Student: The target is a cupin type-2 domain-containing protein from Neiella: MGRIFDISVKQGIAISTLFGDTEPAALPHQGWQIETHSAAGIDYALLTATESAVEFPLHADDNAWFGYVVAGAGELLLGDQNSLTESVTYQTGDVIVFQPGTFHGWKVASSETKLLFAKPT

The starting binder is: KKKYILIVIVFVKEDNKWKIYFFKYTFDSDDDDDDDDLLDKLLYSLKKAFKKADALIFAIVIYDD

This is the structural model for those sequences.
């Protein structure tokens, strides 16, 4: 799946399989699952969804997040608190960086969706 | 031929806020030795550029099926 390096400690870099060895947890939004992992001062999250997954509603987090579309395509929903203001298409290979407090949501349009997120612990 | 994606991410803490920089590369498996040289050169450059910063530098490797 993926490997993690702590570049600041190159000779001591632990290469681990982030995801695929543990059971993902179901989220309240039907069709969505999450698997989390923390290592070397980084929190990782892998969101997965099937084609029939419901819209992931607008939400925000106080942290900045790095995001990468590992698989799938769909719409990134943008807005304020409870109001959708725009949407942007995403596809496999896109990088999406969220500033703290950015309200966003997701629509899926693929048979498989994988969204990888990372933030400092 | 297998393809893989290397993403190198830099978190820099400035004024109690995190800034995010990243670099994305796609490689074919046939050039694995050359890929190690590229990663080493990138890490050296980033280490120099951010040596006085409060930074966390890491890489994610993603293999294409």
């Amino acid at each position: 799946m993926g490997r993690i390096f702590d570049i600041s400690v190159k000779q001591g870099i632990a290469i681990s399989t982030l995801f695929g060895d543990t059971e993902p947890a179901a989220l309240p939004h039907q069709g969505w699952q999450i698997e989390t992992h923390s290592a070397a001062g980084i929190d990782y999250a892998l969101l997965t969804a099937t084609e029939s997954a419901v819209e992931f509603p607008l939400h925000a987090d106080d942290n900045a997040w790095f995001g990468y579309v590992v698989a799938g395509a769909g719409e990134l929903l943008l807005g304020d608190q409870n109001s959708l203001t725009e949407s942007v298409t995403y596809q496999t290979g896109d990088v999406i960086v969220f500033q703290p407090g950015t309200f966003h949501g997701w629509k899926v349009a693929s048979s498989e969706t994988k969204l990888l997120f990372a933030k400092p612990t | 031929k297998k393809k893989y994606i290397l993403i190198v991410i830099v978190f820099v803490k400035e004024d109690n806020k995190w800034k995010i920089y990243f670099f994305k590369y796609t490689f074919d498996s046939d050039d694995d030795d050359d890929d190690d040289d590229l990663l080493d050169k990138l890490l050296y450059s980033l280490k120099k550029a951010f040596k006085k910063a409060d930074a966390l530098i890491f890489a994610i490797v993603i293999y294409d099926d």

The structures and binding effects we discuss are model predictions, and experiments might show otherwise.

What happens with I7L, F58L and V61A together?

Tutor: The modelled interface improves greatly, so this mutant becomes the working design. All three sites lie in binder strands. Leu7 keeps the contacts with the target's Phe66 and Tyr68, while the smaller Leu58 retains Tyr44 but gives up Ile42 and Ala118. The binder shifts, and position 61's backbone hydrogen bond moves from the target's Arg3 to Phe5. Smaller side chains may let the strand settle better, but no single mutation can take the credit.

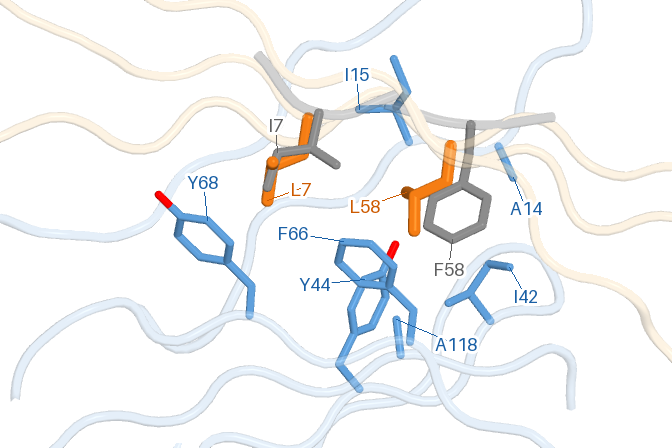
F58L and I7L near the target's Ile42, Tyr44, Phe66 and Tyr68, with old side chains gray, new ones orange and target residues blue. Only one of the repeated predictions is pictured each time, with dashes for its possible hydrogen bonds; the text follows the consensus of the predictions, so the two can differ.

Student: What about D36Y, in the binder's helix?

Tutor: It is predicted to be harmful. Neither side chain holds a steady target contact, so the effect seems indirect. The binder moves and gains contacts elsewhere, but its Phe11 loses the target's Ile42 and Ala118, and its Phe22 loses Phe66.

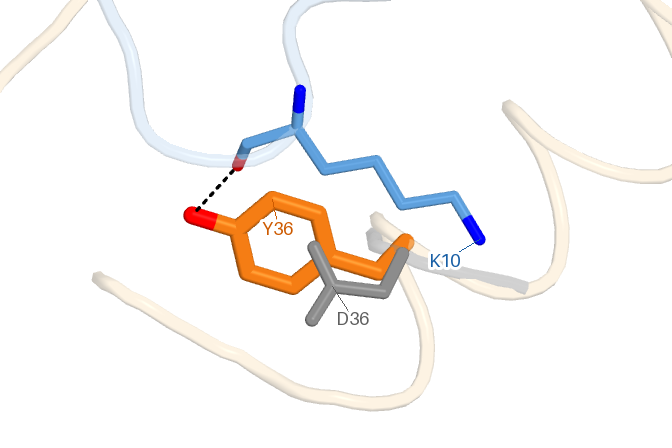
D36Y near the target's Lys10, with the old binder laid onto the new pose.

Student: And I5M, L43I and D64Y?

Tutor: The modelled interface deteriorates sharply. In the first strand, Ile5 rested against the target's Tyr68, whereas Met5 only grazes Gly93. Helix residue Ile43 reaches the target's Ile4, and loop residue Tyr64 brushes Tyr68. In the shifted pose, the binder's Phe11 loses Ile42 and Ala118 and its Ile20 loses Trp65, which may outweigh those gains.

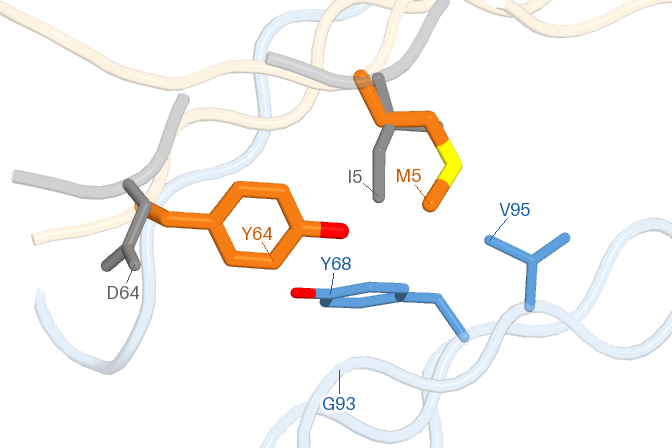
D64Y and I5M near the target's Tyr68, Gly93 and Val95, with the old binder laid onto the new pose.

Student: How do K24R, I60W and D64E fare?

Tutor: They are predicted to diminish binding. The binder's Ile60 touched the target's Leu116, and Trp60 adds Tyr44, Phe66, Tyr68, Phe117 and Ala118. Arg24 keeps the hydrogen bond to the target's Gly93 backbone but loses Tyr68, and position 64 stays unengaged. The pose shifts, perhaps to accommodate the large ring, so more contact need not mean a better fit.

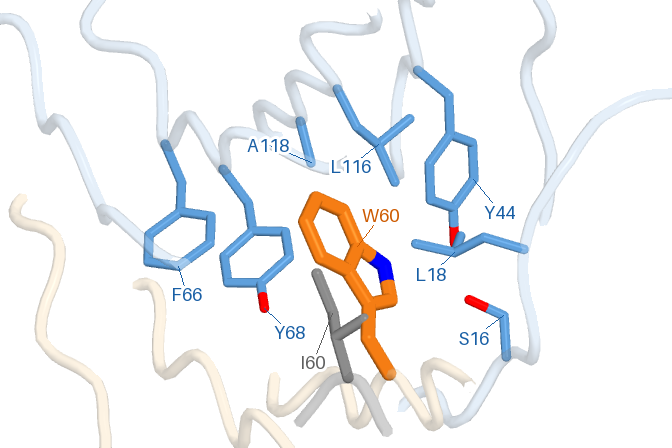
I60W among the target's Tyr44, Phe66, Tyr68, Leu116 and Ala118.

Student: Suppose we take I20R, L56V and D64T.

Tutor: That combination is predicted to be very harmful, and the binder cannot be placed reliably. Its Ile20, in the second strand, lay against the target's Ala64, Trp65, Phe66 and Val97, while Leu56 met Pro120 and Asp64 had no steady partner. Putting a charge on that hydrophobic patch is a plausible cause, though it isn't isolated.

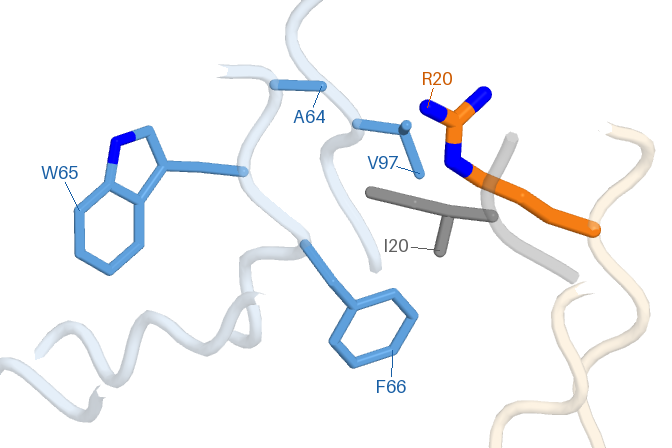
I20R beside the target's Ala64, Trp65, Phe66 and Val97.

Student: What comes of W18M, L56S and D64S?

Tutor: A steep deterioration of the modelled interface. The binder's Met18 still meets the target's Pro120, as tryptophan did, but small, polar Ser56 only skims Pro120 and Ile42. Ser64 stays free. The binder moves and its Ile20 loses Trp65 and Phe66, suggesting that bulk around Pro120 helps hold it in place.

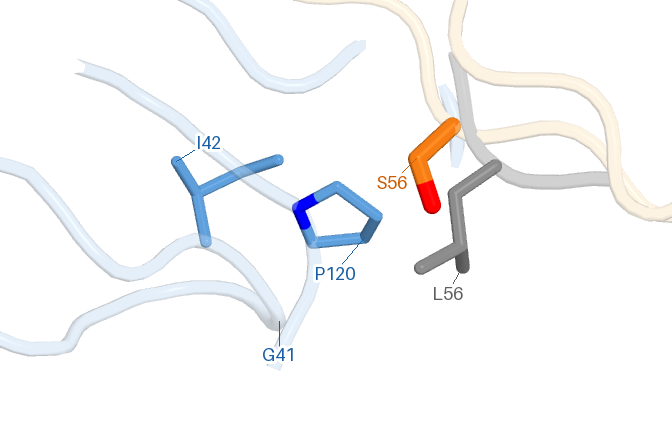
L56S near the target's Gly41, Ile42 and Pro120.

Student: How about D35V, D36Y and L56I?

Tutor: These are predicted to boost binding, and all three enter the working design. The binder's Ile56 keeps the target's Pro120 and also reaches Arg3 and Phe5. In the helix, Val35 makes no steady contact and Tyr36 lightly touches the target's Asp6 and Ser8. Since D36Y alone was unfavorable, the gain probably comes from its companions or from the combination.

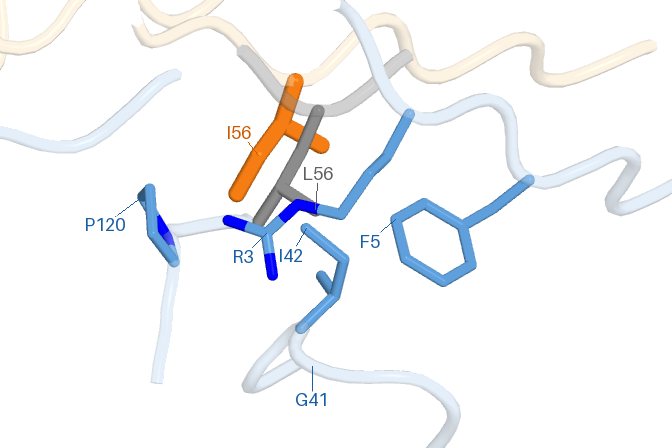
L56I with the target's Arg3, Phe5, Ile42 and Pro120.

Student: What does I5V do alone?

Tutor: The modelled interface improves, and Val5 is carried forward. It keeps isoleucine's branched shape with one carbon fewer. Both lie against the target's Tyr68, so the contacts don't explain the gain.

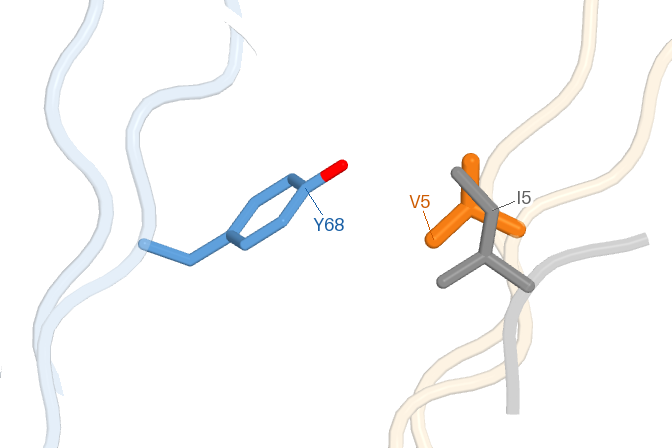
I5V beside the target's Tyr68.

Student: And I60N, A61L and D65W?

Tutor: They are predicted to diminish binding severely, leaving no dependable placement. In the binder's third strand, polar asparagine replaces the isoleucine that met the target's Leu116, and leucine enlarges an alanine that just brushed Ile7. Either could unsettle the strand. The loop's Asp65 had no steady contact to lose.

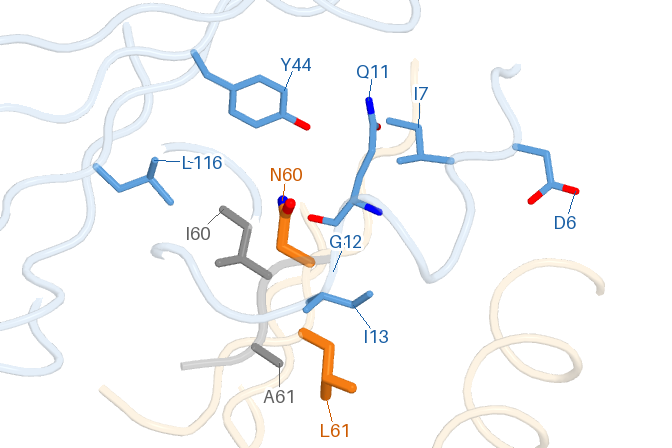
I60N and A61L near the target's Asp6, Ile7, Tyr44 and Leu116.

Student: What about I60R by itself?

Tutor: The predicted harm is large. Arg60 leaves the target's Leu116 for a salt bridge with Asp6, a hydrogen bond with Ser8 and backbone bonds with Ile7 and Val9. The binder is displaced: despite new contacts elsewhere, its Leu7 loses Tyr68 and its Phe11 loses Ile42 and Ala118. The polar bonds apparently cannot repay the disrupted hydrophobic fit.

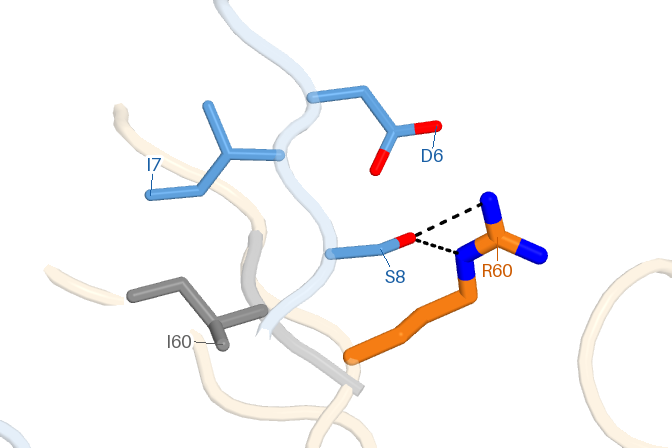
I60R with the target's Asp6, Ile7 and Ser8, with the old binder laid onto the new pose.

Student: How does F22W turn out?

Tutor: The modelled interface deteriorates markedly. The binder's Phe22 nestled against the target's Phe66, Val95 and Val97, but Trp22 finds no steady partner, and the binder's Phe11 also loses Ile42 and Ala118. The larger ring probably doesn't fit this patch.

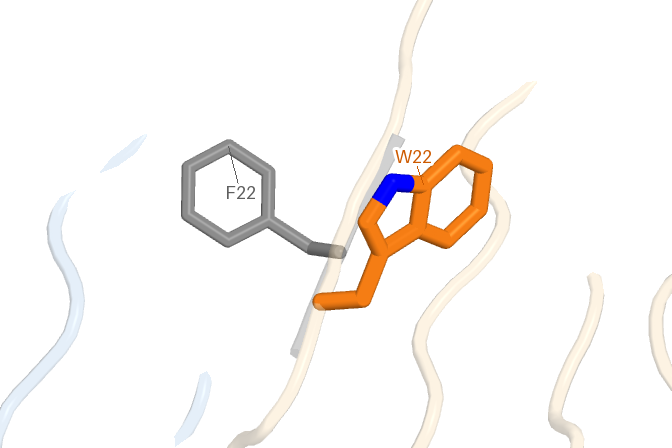
F22W with the old binder laid onto the new pose and no target residue close enough to draw.

Student: And K24Y, K47Q and I60T?

Tutor: They are predicted to be strongly harmful, with the binder's position left uncertain. Tyrosine removes the lysine that hydrogen-bonded to the target's Gly93 backbone, and threonine puts a smaller, polar group where Ile60 met Leu116. Both are plausible causes, while the helix's Lys47 had no steady target contact.

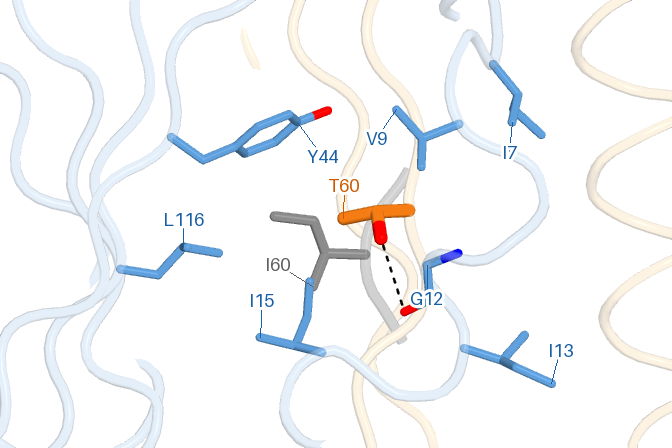
I60T near the target's Ile7, Val9, Tyr44 and Leu116.

Student: What happens with V5I, I57L and L58F?

Tutor: Predicted binding diminishes greatly. The binder's Ile5 only grazes the target's Tyr68, and position 57 has no steady contact either way. Phe58 adds Ala118 to its Ile42 and Tyr44 contacts, but the binder's Phe11 loses Ala118, so the rings may compete. Restoring Ile5 also undoes an earlier gain.

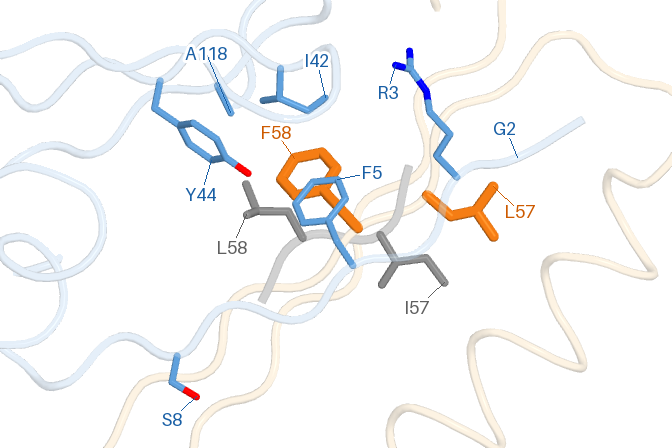
L58F and I57L near the target's Phe5, Ile42, Tyr44 and Ala118.

Student: What about L7Y?

Tutor: It is predicted to be very harmful, and no trustworthy pose emerges. The binder's Leu7 sat against the target's Phe66 and Tyr68. Leucine and isoleucine both fit there, so tyrosine's bulk or its hydroxyl is the likely trouble.

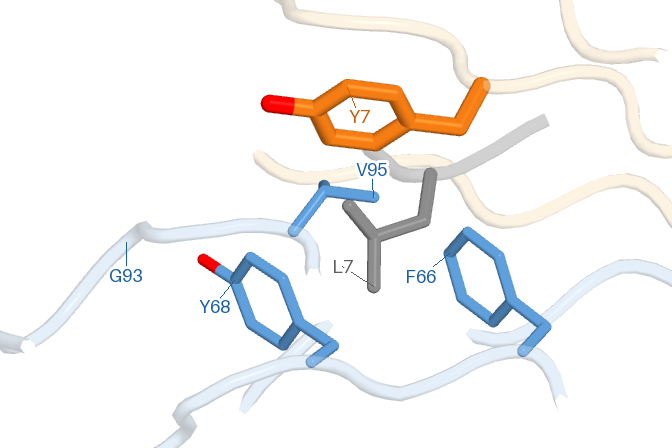
L7Y near the target's Phe66, Tyr68 and Val95.

Student: How do D37R, A59V and Y63E do?

Tutor: The modelled interface deteriorates substantially. The binder's Ala59 touched the target's Ile7 and shared a backbone hydrogen bond with it. In the shifted pose, Val59 meets Val9 instead and that bond is gone. Positions 37 and 63 lack steady contacts before and after, so disturbed strand pairing is a reasonable guess.

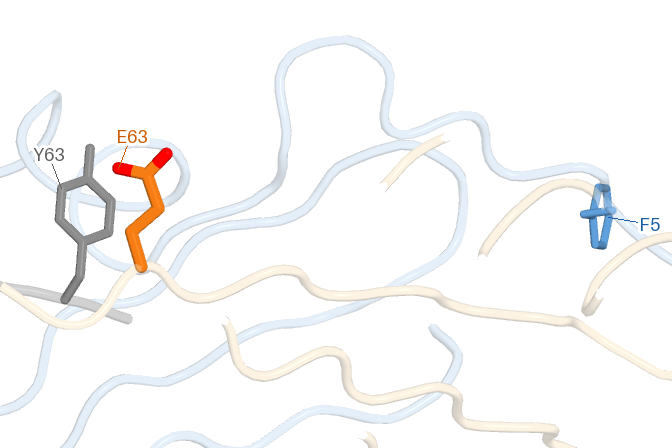
Y63E near the target's Phe5.

Student: And D65N, at the binder's tail?

Tutor: It is predicted to be harmless but no real help, so the working design stays. Aspartate had no steady contact, and asparagine merely brushes the target's Met1. The pose shifts and the binder's Ala61 gains Phe5, with little net effect.

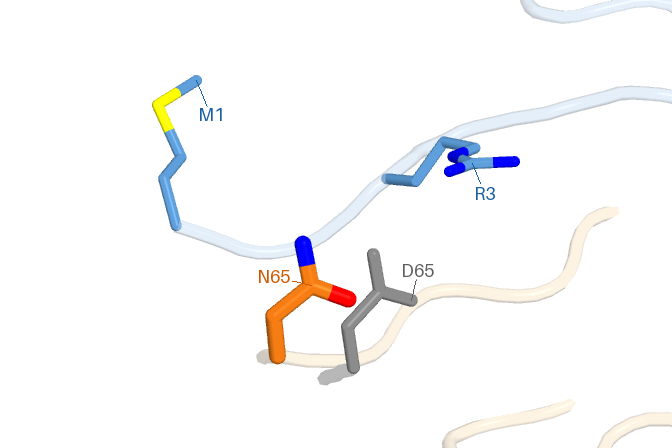
D65N near the target's Met1 and Arg3.

Student: What of L39P, L43M and I62L?

Tutor: Together they are predicted to diminish binding. The binder's Leu39 touched the target's Ile7, a contact that proline loses as the pose shifts. Proline may also distort the helix. Position 43 stays unengaged, and Leu62 preserves the contact with the target's Tyr68.

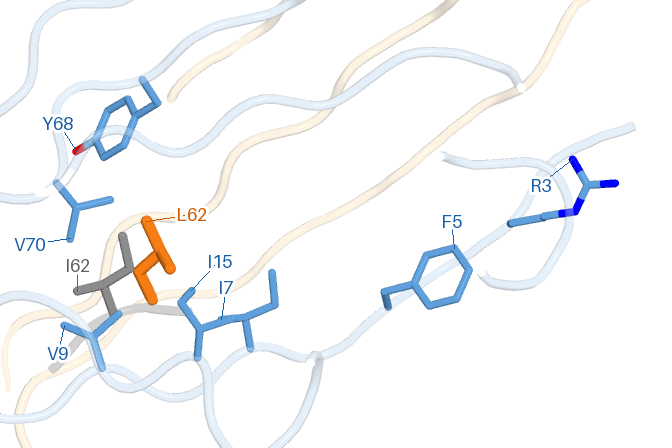
I62L near the target's Ile7, Tyr68 and Val70.

Student: Does F50V change anything?

Tutor: The modelled interface is about unchanged, and the working design keeps Phe50. Neither side chain at this helix position steadily touches the target, which may explain the tolerance.

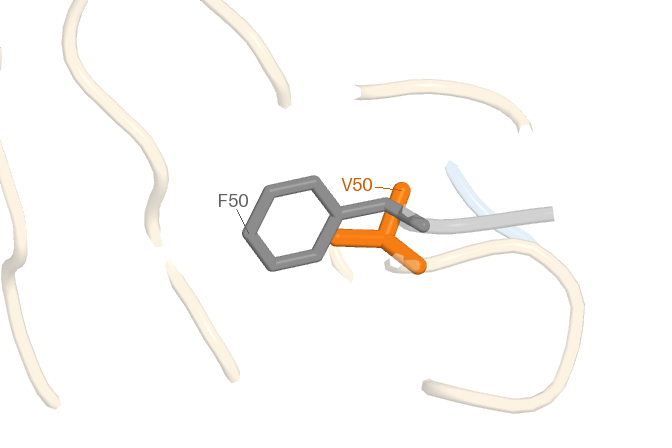
F50V, with no target residue close enough to draw.

Student: And I9Y, I20W and I62S?

Tutor: They are predicted to do great harm, with no credible placement for the binder. Its Ile9 and Ile20 both met the target's Phe66, so larger rings may crowd that spot. Serine also removes the hydrophobic side chain that Ile62 laid against Tyr68.

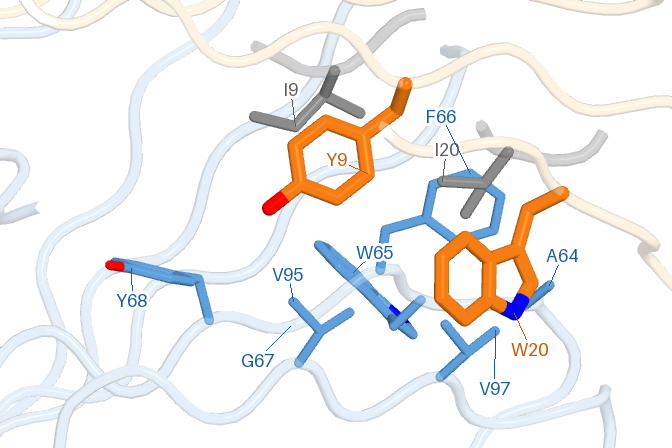
I20W and I9Y near the target's Trp65, Phe66, Tyr68 and Val97.

Student: Which design comes out best overall?

Tutor: The one carrying I5V, I7L, D35V, D36Y, L56I, F58L and V61A. Its interface is confidently modelled and greatly improved over the start: KKKYVLLVIVFVKEDNKWKIYFFKYTFDSDDDDDVYDLLDKLLYSLKKAFKKADAIILAIAIYDD

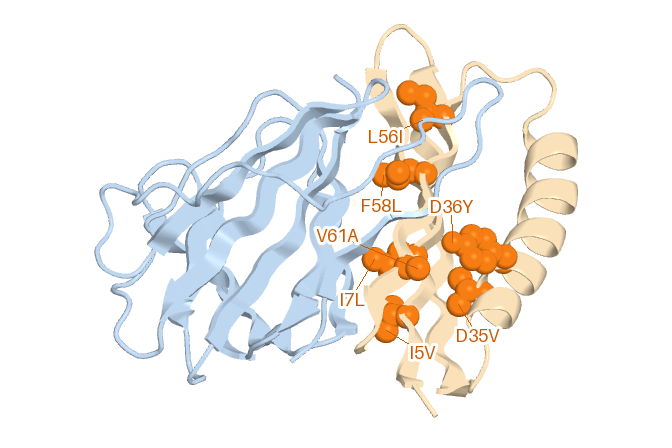
The final complex, with the target pale blue, the binder pale orange and side chains that differ from the start as orange spheres.

Student: So what does this target want from a binder?

Tutor: The predictions favor well-sized hydrophobic side chains across its strands. The binder's Val5, Leu7, Ile9 and Ile62 cover the target's Phe66 and Tyr68, while Ile20 and Phe22 extend that cover to Val95 and Val97. The binder's Phe11 spans Ile42, Phe66 and Ala118 through Pro120, with Trp18 and Ile56 also at Pro120. Medium aliphatic residues suit position 58, against Ile42 and Tyr44, and position 60, against Leu116.

They also favor keeping the binder's Lys24 bonded to the target's Gly93 backbone, and a small Ala59 paired with the target's Ile7, which the helix's Tyr36 and Leu39 also touch.

On the binder, they argue against tyrosine at 7, tryptophan at 22 and arginine at 60. Less certainly, since these came in combinations, they discourage polar residues at 20, 56, 60 and 62, larger rings at 9, 20, 58 and 60, and proline in the helix.